# Antibody Fv variants against a MoaD/ThiS family protein

The target is a MoaD/ThiS family protein: MALRIKLFGTLAHLAKTHELNIKLEREKPIGEILREYIPNYDKLKDVIIIVNGLRVNEEFLVKEGDEIKVFPVISGG

The starting Fv, numbered sequentially along each chain, is: VH: QVQLVQSGAEVKKPGSSVKVSCKASGGTFSTYQIIWVRQAPGQGLEWMGRIGNDRVPPNYAQKFQGRVTITADKSTTTAYMELSSLRSEDTAVYYCARGVYDDPVEIFVDWGQGTLVTVSS VL: DIQMTQSPSTLSASVGDRVTITCRASQSITIFLAWYQQKPGKAPKLLIYKASTLQSGVPSRFSGSGSGTEFTLTISSLQPDDFATYYCQQSKSLTATFGQGTKLEIK

All structures, and all gains or losses of binding, are computed rather than measured.

## 1. Heavy-chain R50→Q and R55→N

By the model's reckoning, the heavy-chain R50→Q and R55→N variant binds far more weakly than the starting design, which remains the baseline. In CDR-H2, R50 originally meets target L54 and hydrogen-bonds to the backbone of target R55. Heavy-chain R55 forms a salt bridge with target D66, bonds to the target L61 backbone and lies against target N52, F60 and K63. The variant cannot be placed reliably, and the two replacements' effects cannot be separated.

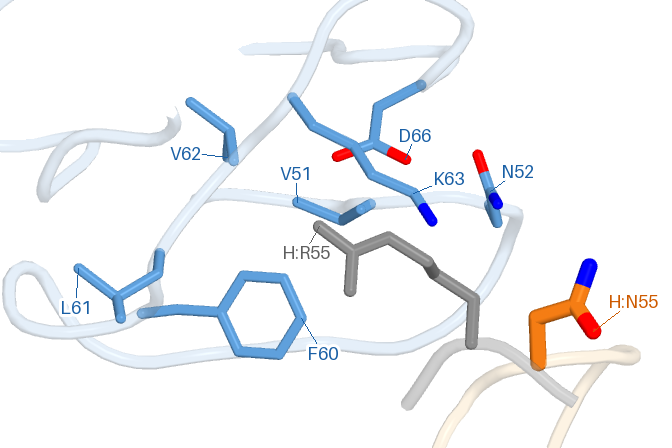
Heavy-chain R55→N, overlaid on the earlier pose near target F60, K63 and D66, with the old side chain gray, the new orange and target residues blue. In every panel, a dashed line is a polar contact in that particular model; only those that persist from model to model count as bonds in the text.

## 2. Heavy-chain N53→I

For this binder, heavy-chain N53→I is predicted to help binding, and it enters the baseline. This CDR-H2 asparagine bonds to the target N52 backbone and rests on target L54, which isoleucine only grazes. Heavy-chain R50 loses its contacts and heavy-chain R55 its backbone bond, but heavy-chain D103 gains a salt bridge with target K69, which may compensate.

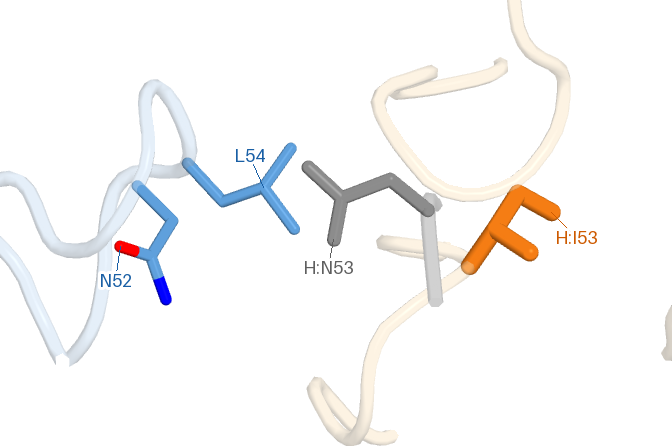
Heavy-chain N53→I beside target N52 and L54.

## 3. Heavy-chain D103→E and F108→Y

Consider heavy-chain D103→E and F108→Y in CDR-H3, which together improve modelled binding and are carried forward. Glutamate keeps aspartate's salt bridge to target K69 and contact with target F71, and adds packing against target I50 and K69. Its extra methylene plausibly supplies the reach. Position 108 makes no lasting contact in either form, although a contribution cannot be excluded.

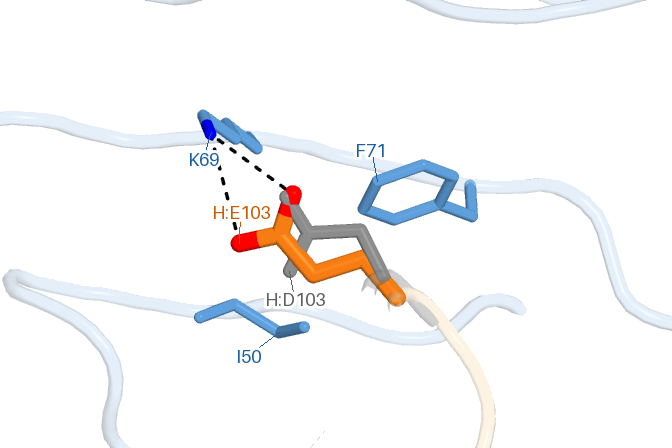
Heavy-chain D103→E with target I50, K69 and F71.

## 4. Heavy-chain R55→S and light-chain L94→V

With heavy-chain R55→S and light-chain L94→V, predicted binding deteriorates sharply versus the baseline, and no dependable pose emerges. Serine lacks the charge and length with which arginine engages target D66, F60 and K63. Valine shortens the CDR-L3 side chain that rests on target R55 and N57. Either loss could matter.

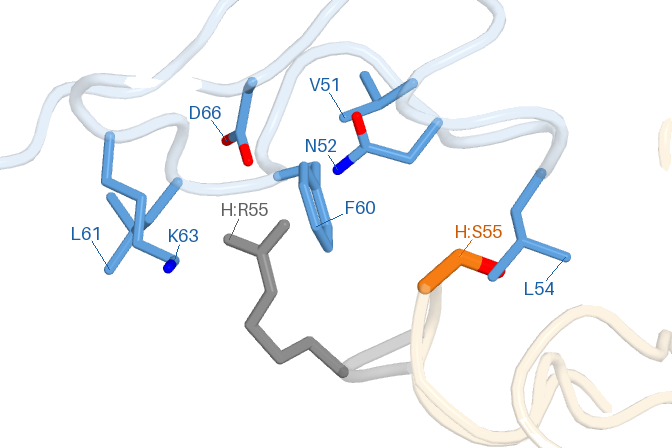
Heavy-chain R55→S, overlaid on the earlier pose near target F60, K63 and D66.

## 5. Heavy-chain D54→E and light-chain K92→R

The heavy-chain D54→E and light-chain K92→R variant looks, in prediction, like a large step backward. In CDR-H2, aspartate brushes target N52, L54 and F60, and glutamate only L54. In CDR-L3, arginine preserves lysine's salt bridge to target D46, backbone bond to target R55 and contact with target V73, adding a hydrogen bond to target S75. These contacts do not explain the decline.

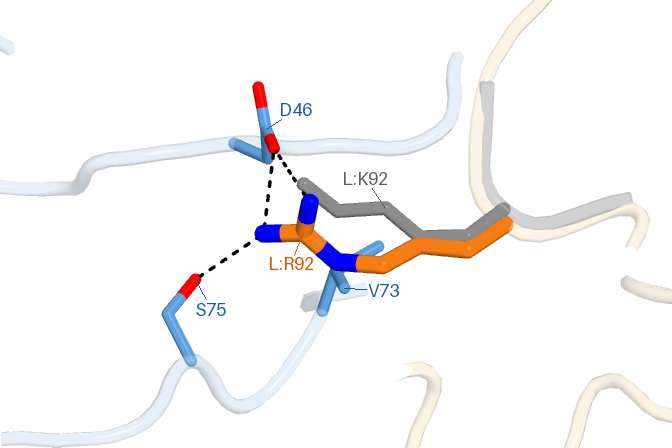
Light-chain K92→R with target D46, V73 and S75.

## 6. Heavy-chain G52→L and D54→V

As modelled, the heavy-chain G52→L and D54→V variant is a much weaker binder than the baseline. Both original CDR-H2 residues lightly touch target L54, whereas the variant's placement is uncertain. Replacing a flexible glycine and a charged aspartate with hydrophobic residues may distort the loop.

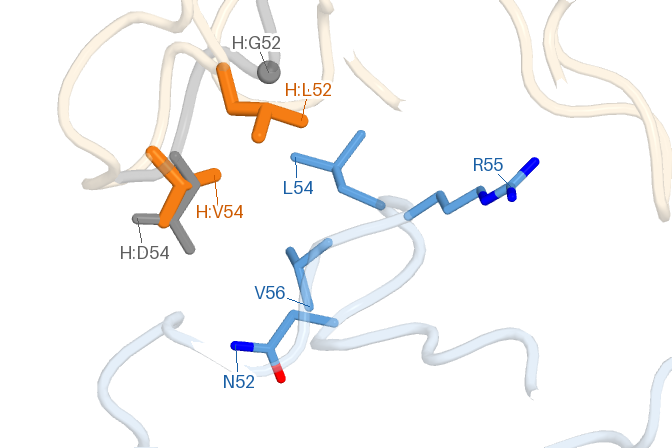
Heavy-chain G52→L and D54→V near target N52, L54, R55 and V56.

## 7. Heavy-chain S30→R and G52→N

In this Fv, heavy-chain S30→R with G52→N is expected to hinder binding severely. Position 30, in CDR-H1, has no persistent contact before or after. Asparagine 52 packs against target L54 more fully than glycine does, so lost contact is no explanation. The loop may need glycine here, although neither replacement of it is tested alone.

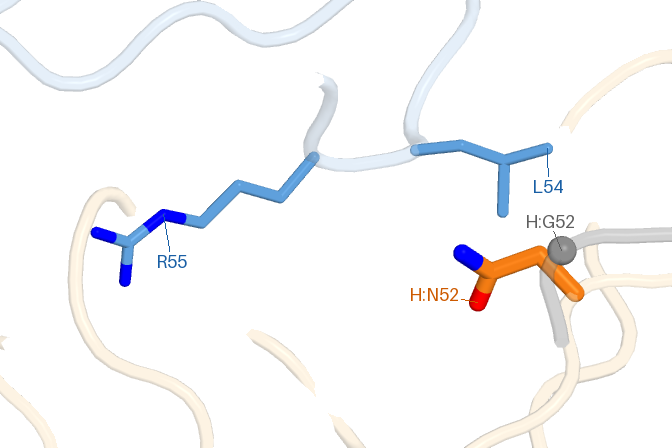
Heavy-chain G52→N beside target L54 and R55.

## 8. Light-chain T30→V

Consider light-chain T30→V, which leaves predicted binding about the same and is not adopted. This CDR-L1 threonine contacts target V73 and I74, while the similarly sized valine keeps only I74. The hydroxyl group appears dispensable.

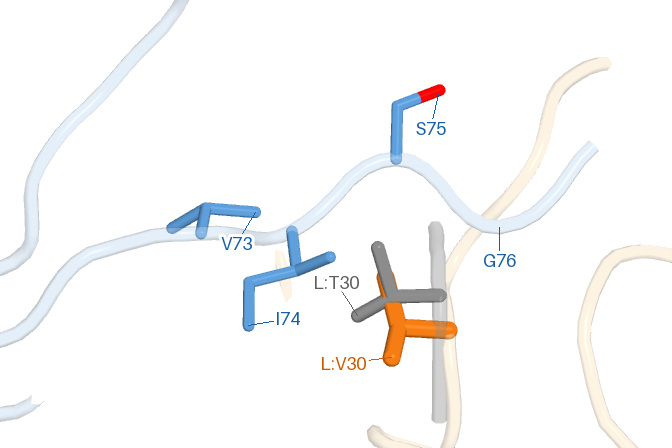
Light-chain T30→V near target V73, I74, S75 and G76.

## 9. Heavy-chain R55→G, Y101→L and P104→L, and light-chain L94→V

With heavy-chain R55→G, Y101→L and P104→L plus light-chain L94→V, computed binding falls far below the baseline, leaving no trustworthy pose. Glycine cannot form the salt bridge to target D66. In the baseline CDR-H3, Y101 covers target I50 and R55, and P104 covers target I48 and F71, while light-chain L94 meets target R55 and N57. With so much altered, no single cause can be assigned.

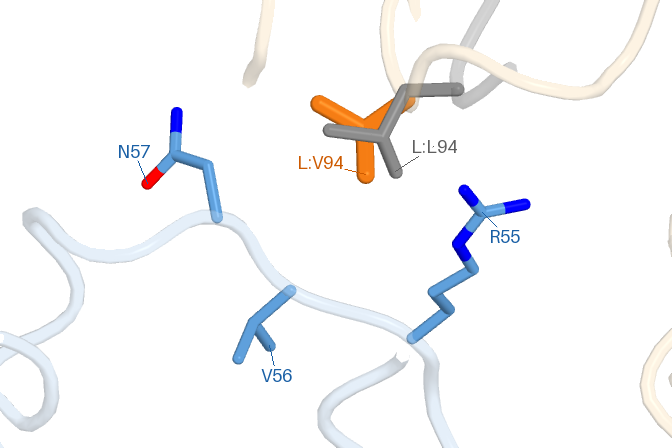
Light-chain L94→V with target R55, V56 and N57.

## 10. Heavy-chain T31→N and D54→E

The heavy-chain T31→N and D54→E variant looks like a major setback for predicted binding. Position 31, in CDR-H1, skims target L54 either way. Glutamate 54 loses aspartate's faint contacts, and heavy-chain Q33 leaves target L54. Three variants replacing heavy-chain D54 have now fared badly, which suggests a role in loop shape, though each carries a second replacement.

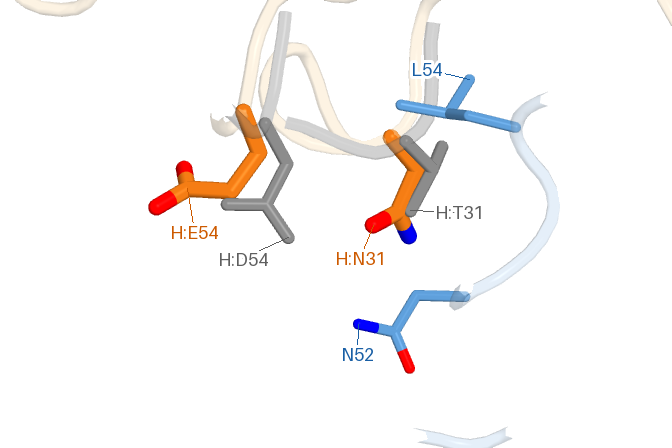
Heavy-chain D54→E and T31→N near target N52 and L54.

## 11. Light-chain S93→A

By the model's estimate, the light-chain S93→A variant binds about as well as the baseline, which is unchanged. Both residues make only glancing contact with target R55, so this CDR-L3 hydroxyl probably contributes little.

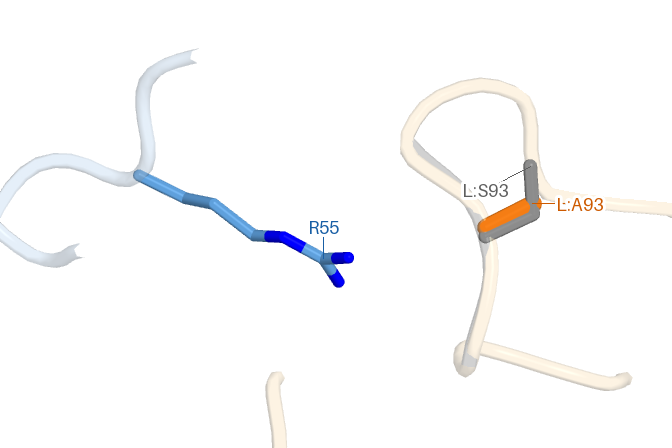
Light-chain S93→A beside target R55.

## 12. Heavy-chain I53→L and R55→Y

For this binder, heavy-chain I53→L with R55→Y greatly hinders predicted binding, and the complex cannot be modelled with confidence. Isoleucine 53 has only marginal contact with target L54, making the arginine the likelier loss. Tyrosine could in principle lie against target F60, but it offers target D66 no positive charge.

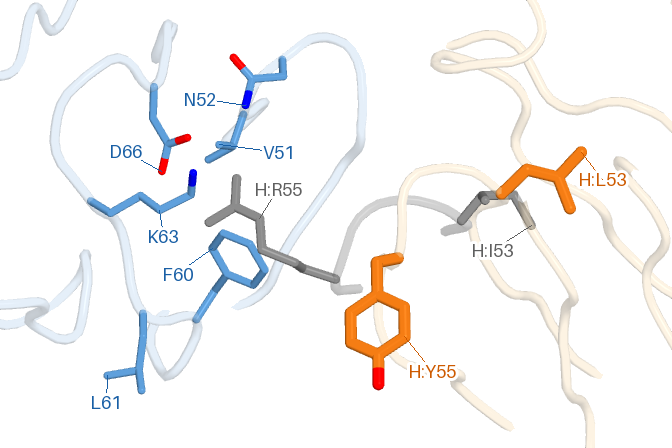
Heavy-chain R55→Y and I53→L, overlaid on the earlier pose near target N52, F60 and D66.

## 13. Heavy-chain P104→Y and I107→K, and light-chain T30→V and K92→L

Consider heavy-chain P104→Y and I107→K with light-chain T30→V and K92→L, which jointly improve computed binding and all enter the baseline. In CDR-H3, tyrosine 104 meets target I48 and F71 as proline does, and its ring may suit this hydrophobic surface better. Position 107 has no stable contact either way.

Light-chain L92 keeps the backbone bond to target R55 and contact with target V73 but forfeits the salt bridge to target D46. Light-chain V30 only skirts target V73, I74 and S75. Heavy-chain E103 also loses its packing on target I50 and its bridge to target K69, so neither salt bridge seems essential. The gain cannot be credited to any one replacement.

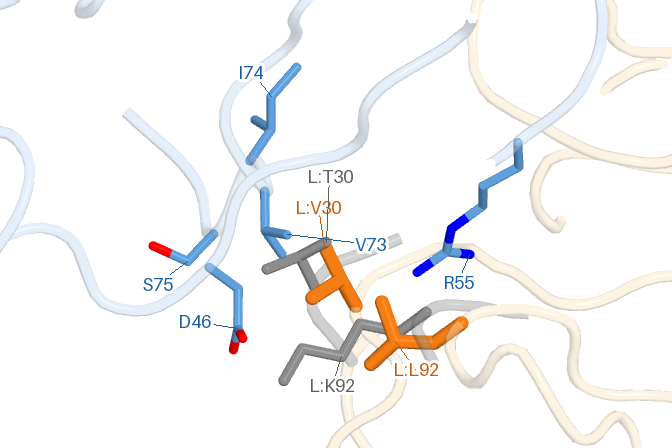
Light-chain K92→L and T30→V with target D46, R55, V73, I74 and S75.

## 14. Heavy-chain R55→Y, V56→E and Y101→Q, and light-chain L92→W

With heavy-chain R55→Y, V56→E and Y101→Q plus light-chain L92→W, modelled binding drops steeply from the baseline, and no convincing pose is found. Target D66 again loses its charged partner. Glutamate brings charge where valine meets hydrophobic target L54, V56 and F60, glutamine removes the ring against target I50, and tryptophan adds bulk near target V73. Any of these could contribute.

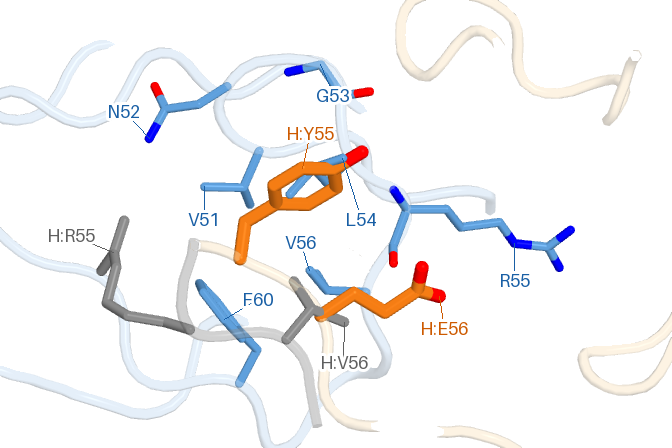
Heavy-chain R55→Y and V56→E, overlaid on the earlier pose near target L54, V56 and F60.

## 15. Heavy-chain Y101→W

The heavy-chain Y101→W variant looks like a step backward in predicted binding. This CDR-H3 tyrosine lies against target I50 and R55, whereas tryptophan meets target I48 and I50. Heavy-chain Y104 loses its own contact with target I48, suggesting that the larger ring competes with its neighbour for the same surface.

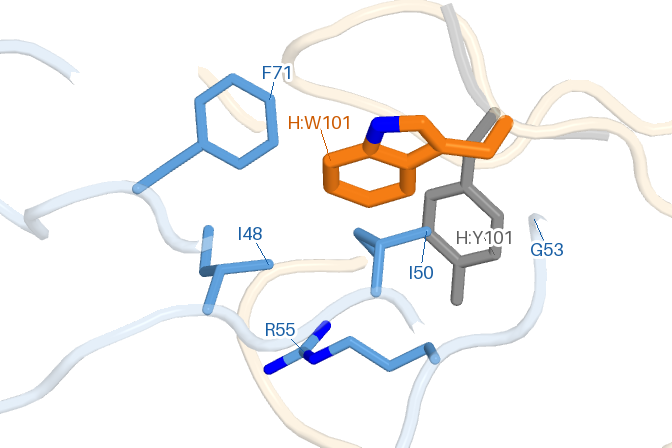
Heavy-chain Y101→W with target I48, I50, R55 and F71.

## 16. Heavy-chain I53→G

According to the model, the heavy-chain I53→G variant is a stronger binder than the baseline, and it is retained. Glycine gives up isoleucine's slight contact with target L54. However, heavy-chain Q33 returns to that residue, and heavy-chain R50 and R55 regain hydrogen bonds to the backbones of target R55 and L61, respectively. Since both isolated replacements at position 53 improve the prediction while reducing direct contact, this position probably acts through how the surrounding loops settle.

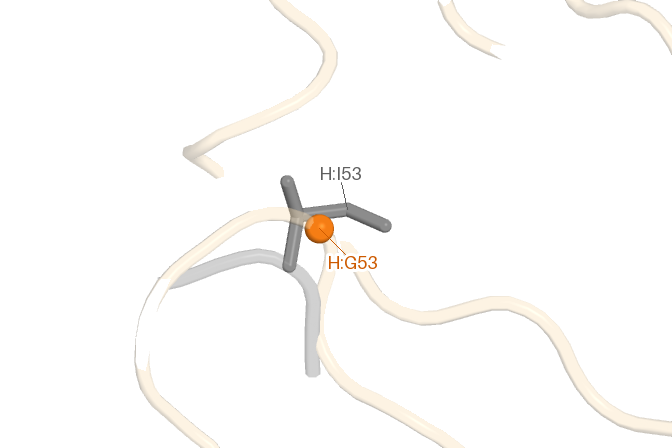
Heavy-chain I53→G, with no target residue near enough to be drawn.

## What the predictions favor

The best design is predicted to bind far better than the start. It carries heavy-chain N53→G, D103→E, P104→Y, I107→K and F108→Y, with light-chain T30→V and K92→L.

Its sequence is: VH: QVQLVQSGAEVKKPGSSVKVSCKASGGTFSTYQIIWVRQAPGQGLEWMGRIGGDRVPPNYAQKFQGRVTITADKSTTTAYMELSSLRSEDTAVYYCARGVYDEYVEKYVDWGQGTLVTVSS VL: DIQMTQSPSTLSASVGDRVTITCRASQSIVIFLAWYQQKPGKAPKLLIYKASTLQSGVPSRFSGSGSGTEFTLTISSLQPDDFATYYCQQSLSLTATFGQGTKLEIK

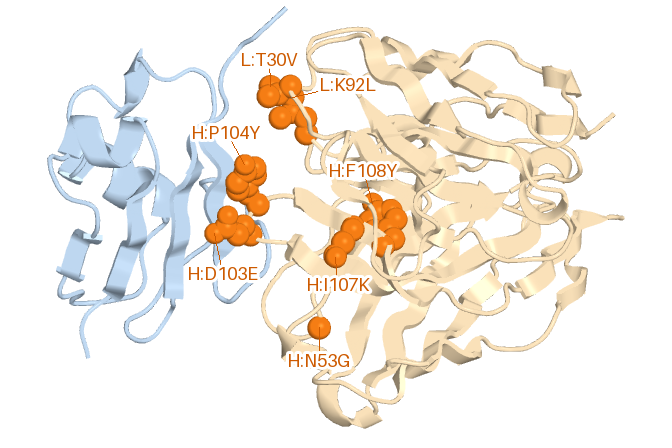
The final complex, with the target pale blue, the binder pale orange and side chains that differ from the start as orange spheres.

In heavy-chain CDR-H2, the predictions favor arginine at 55, paired with target D66 and lying against target F60, and a hydrophobic valine at 56 against target L54, V56 and F60. Glycine is preferred at heavy-chain 53, with heavy-chain Q33 and R50 engaging target L54 and the target R55 backbone.

Over the hydrophobic strand residues I48, I50 and F71 of the target, the favored design places tyrosines at heavy-chain 101 and 104. Light-chain 91 and 92 make backbone hydrogen bonds to target R55, and leucines at light-chain 92 and 94 supply packing. Salt bridges to target D46 and K69 appear optional, as do the hydroxyls at light-chain 30 and 93.

The predictions disfavor enlarging heavy-chain Y101 to tryptophan. They also argue against replacing heavy-chain G52, D54 or, most consistently, R55, although that evidence comes entirely from variants with several replacements.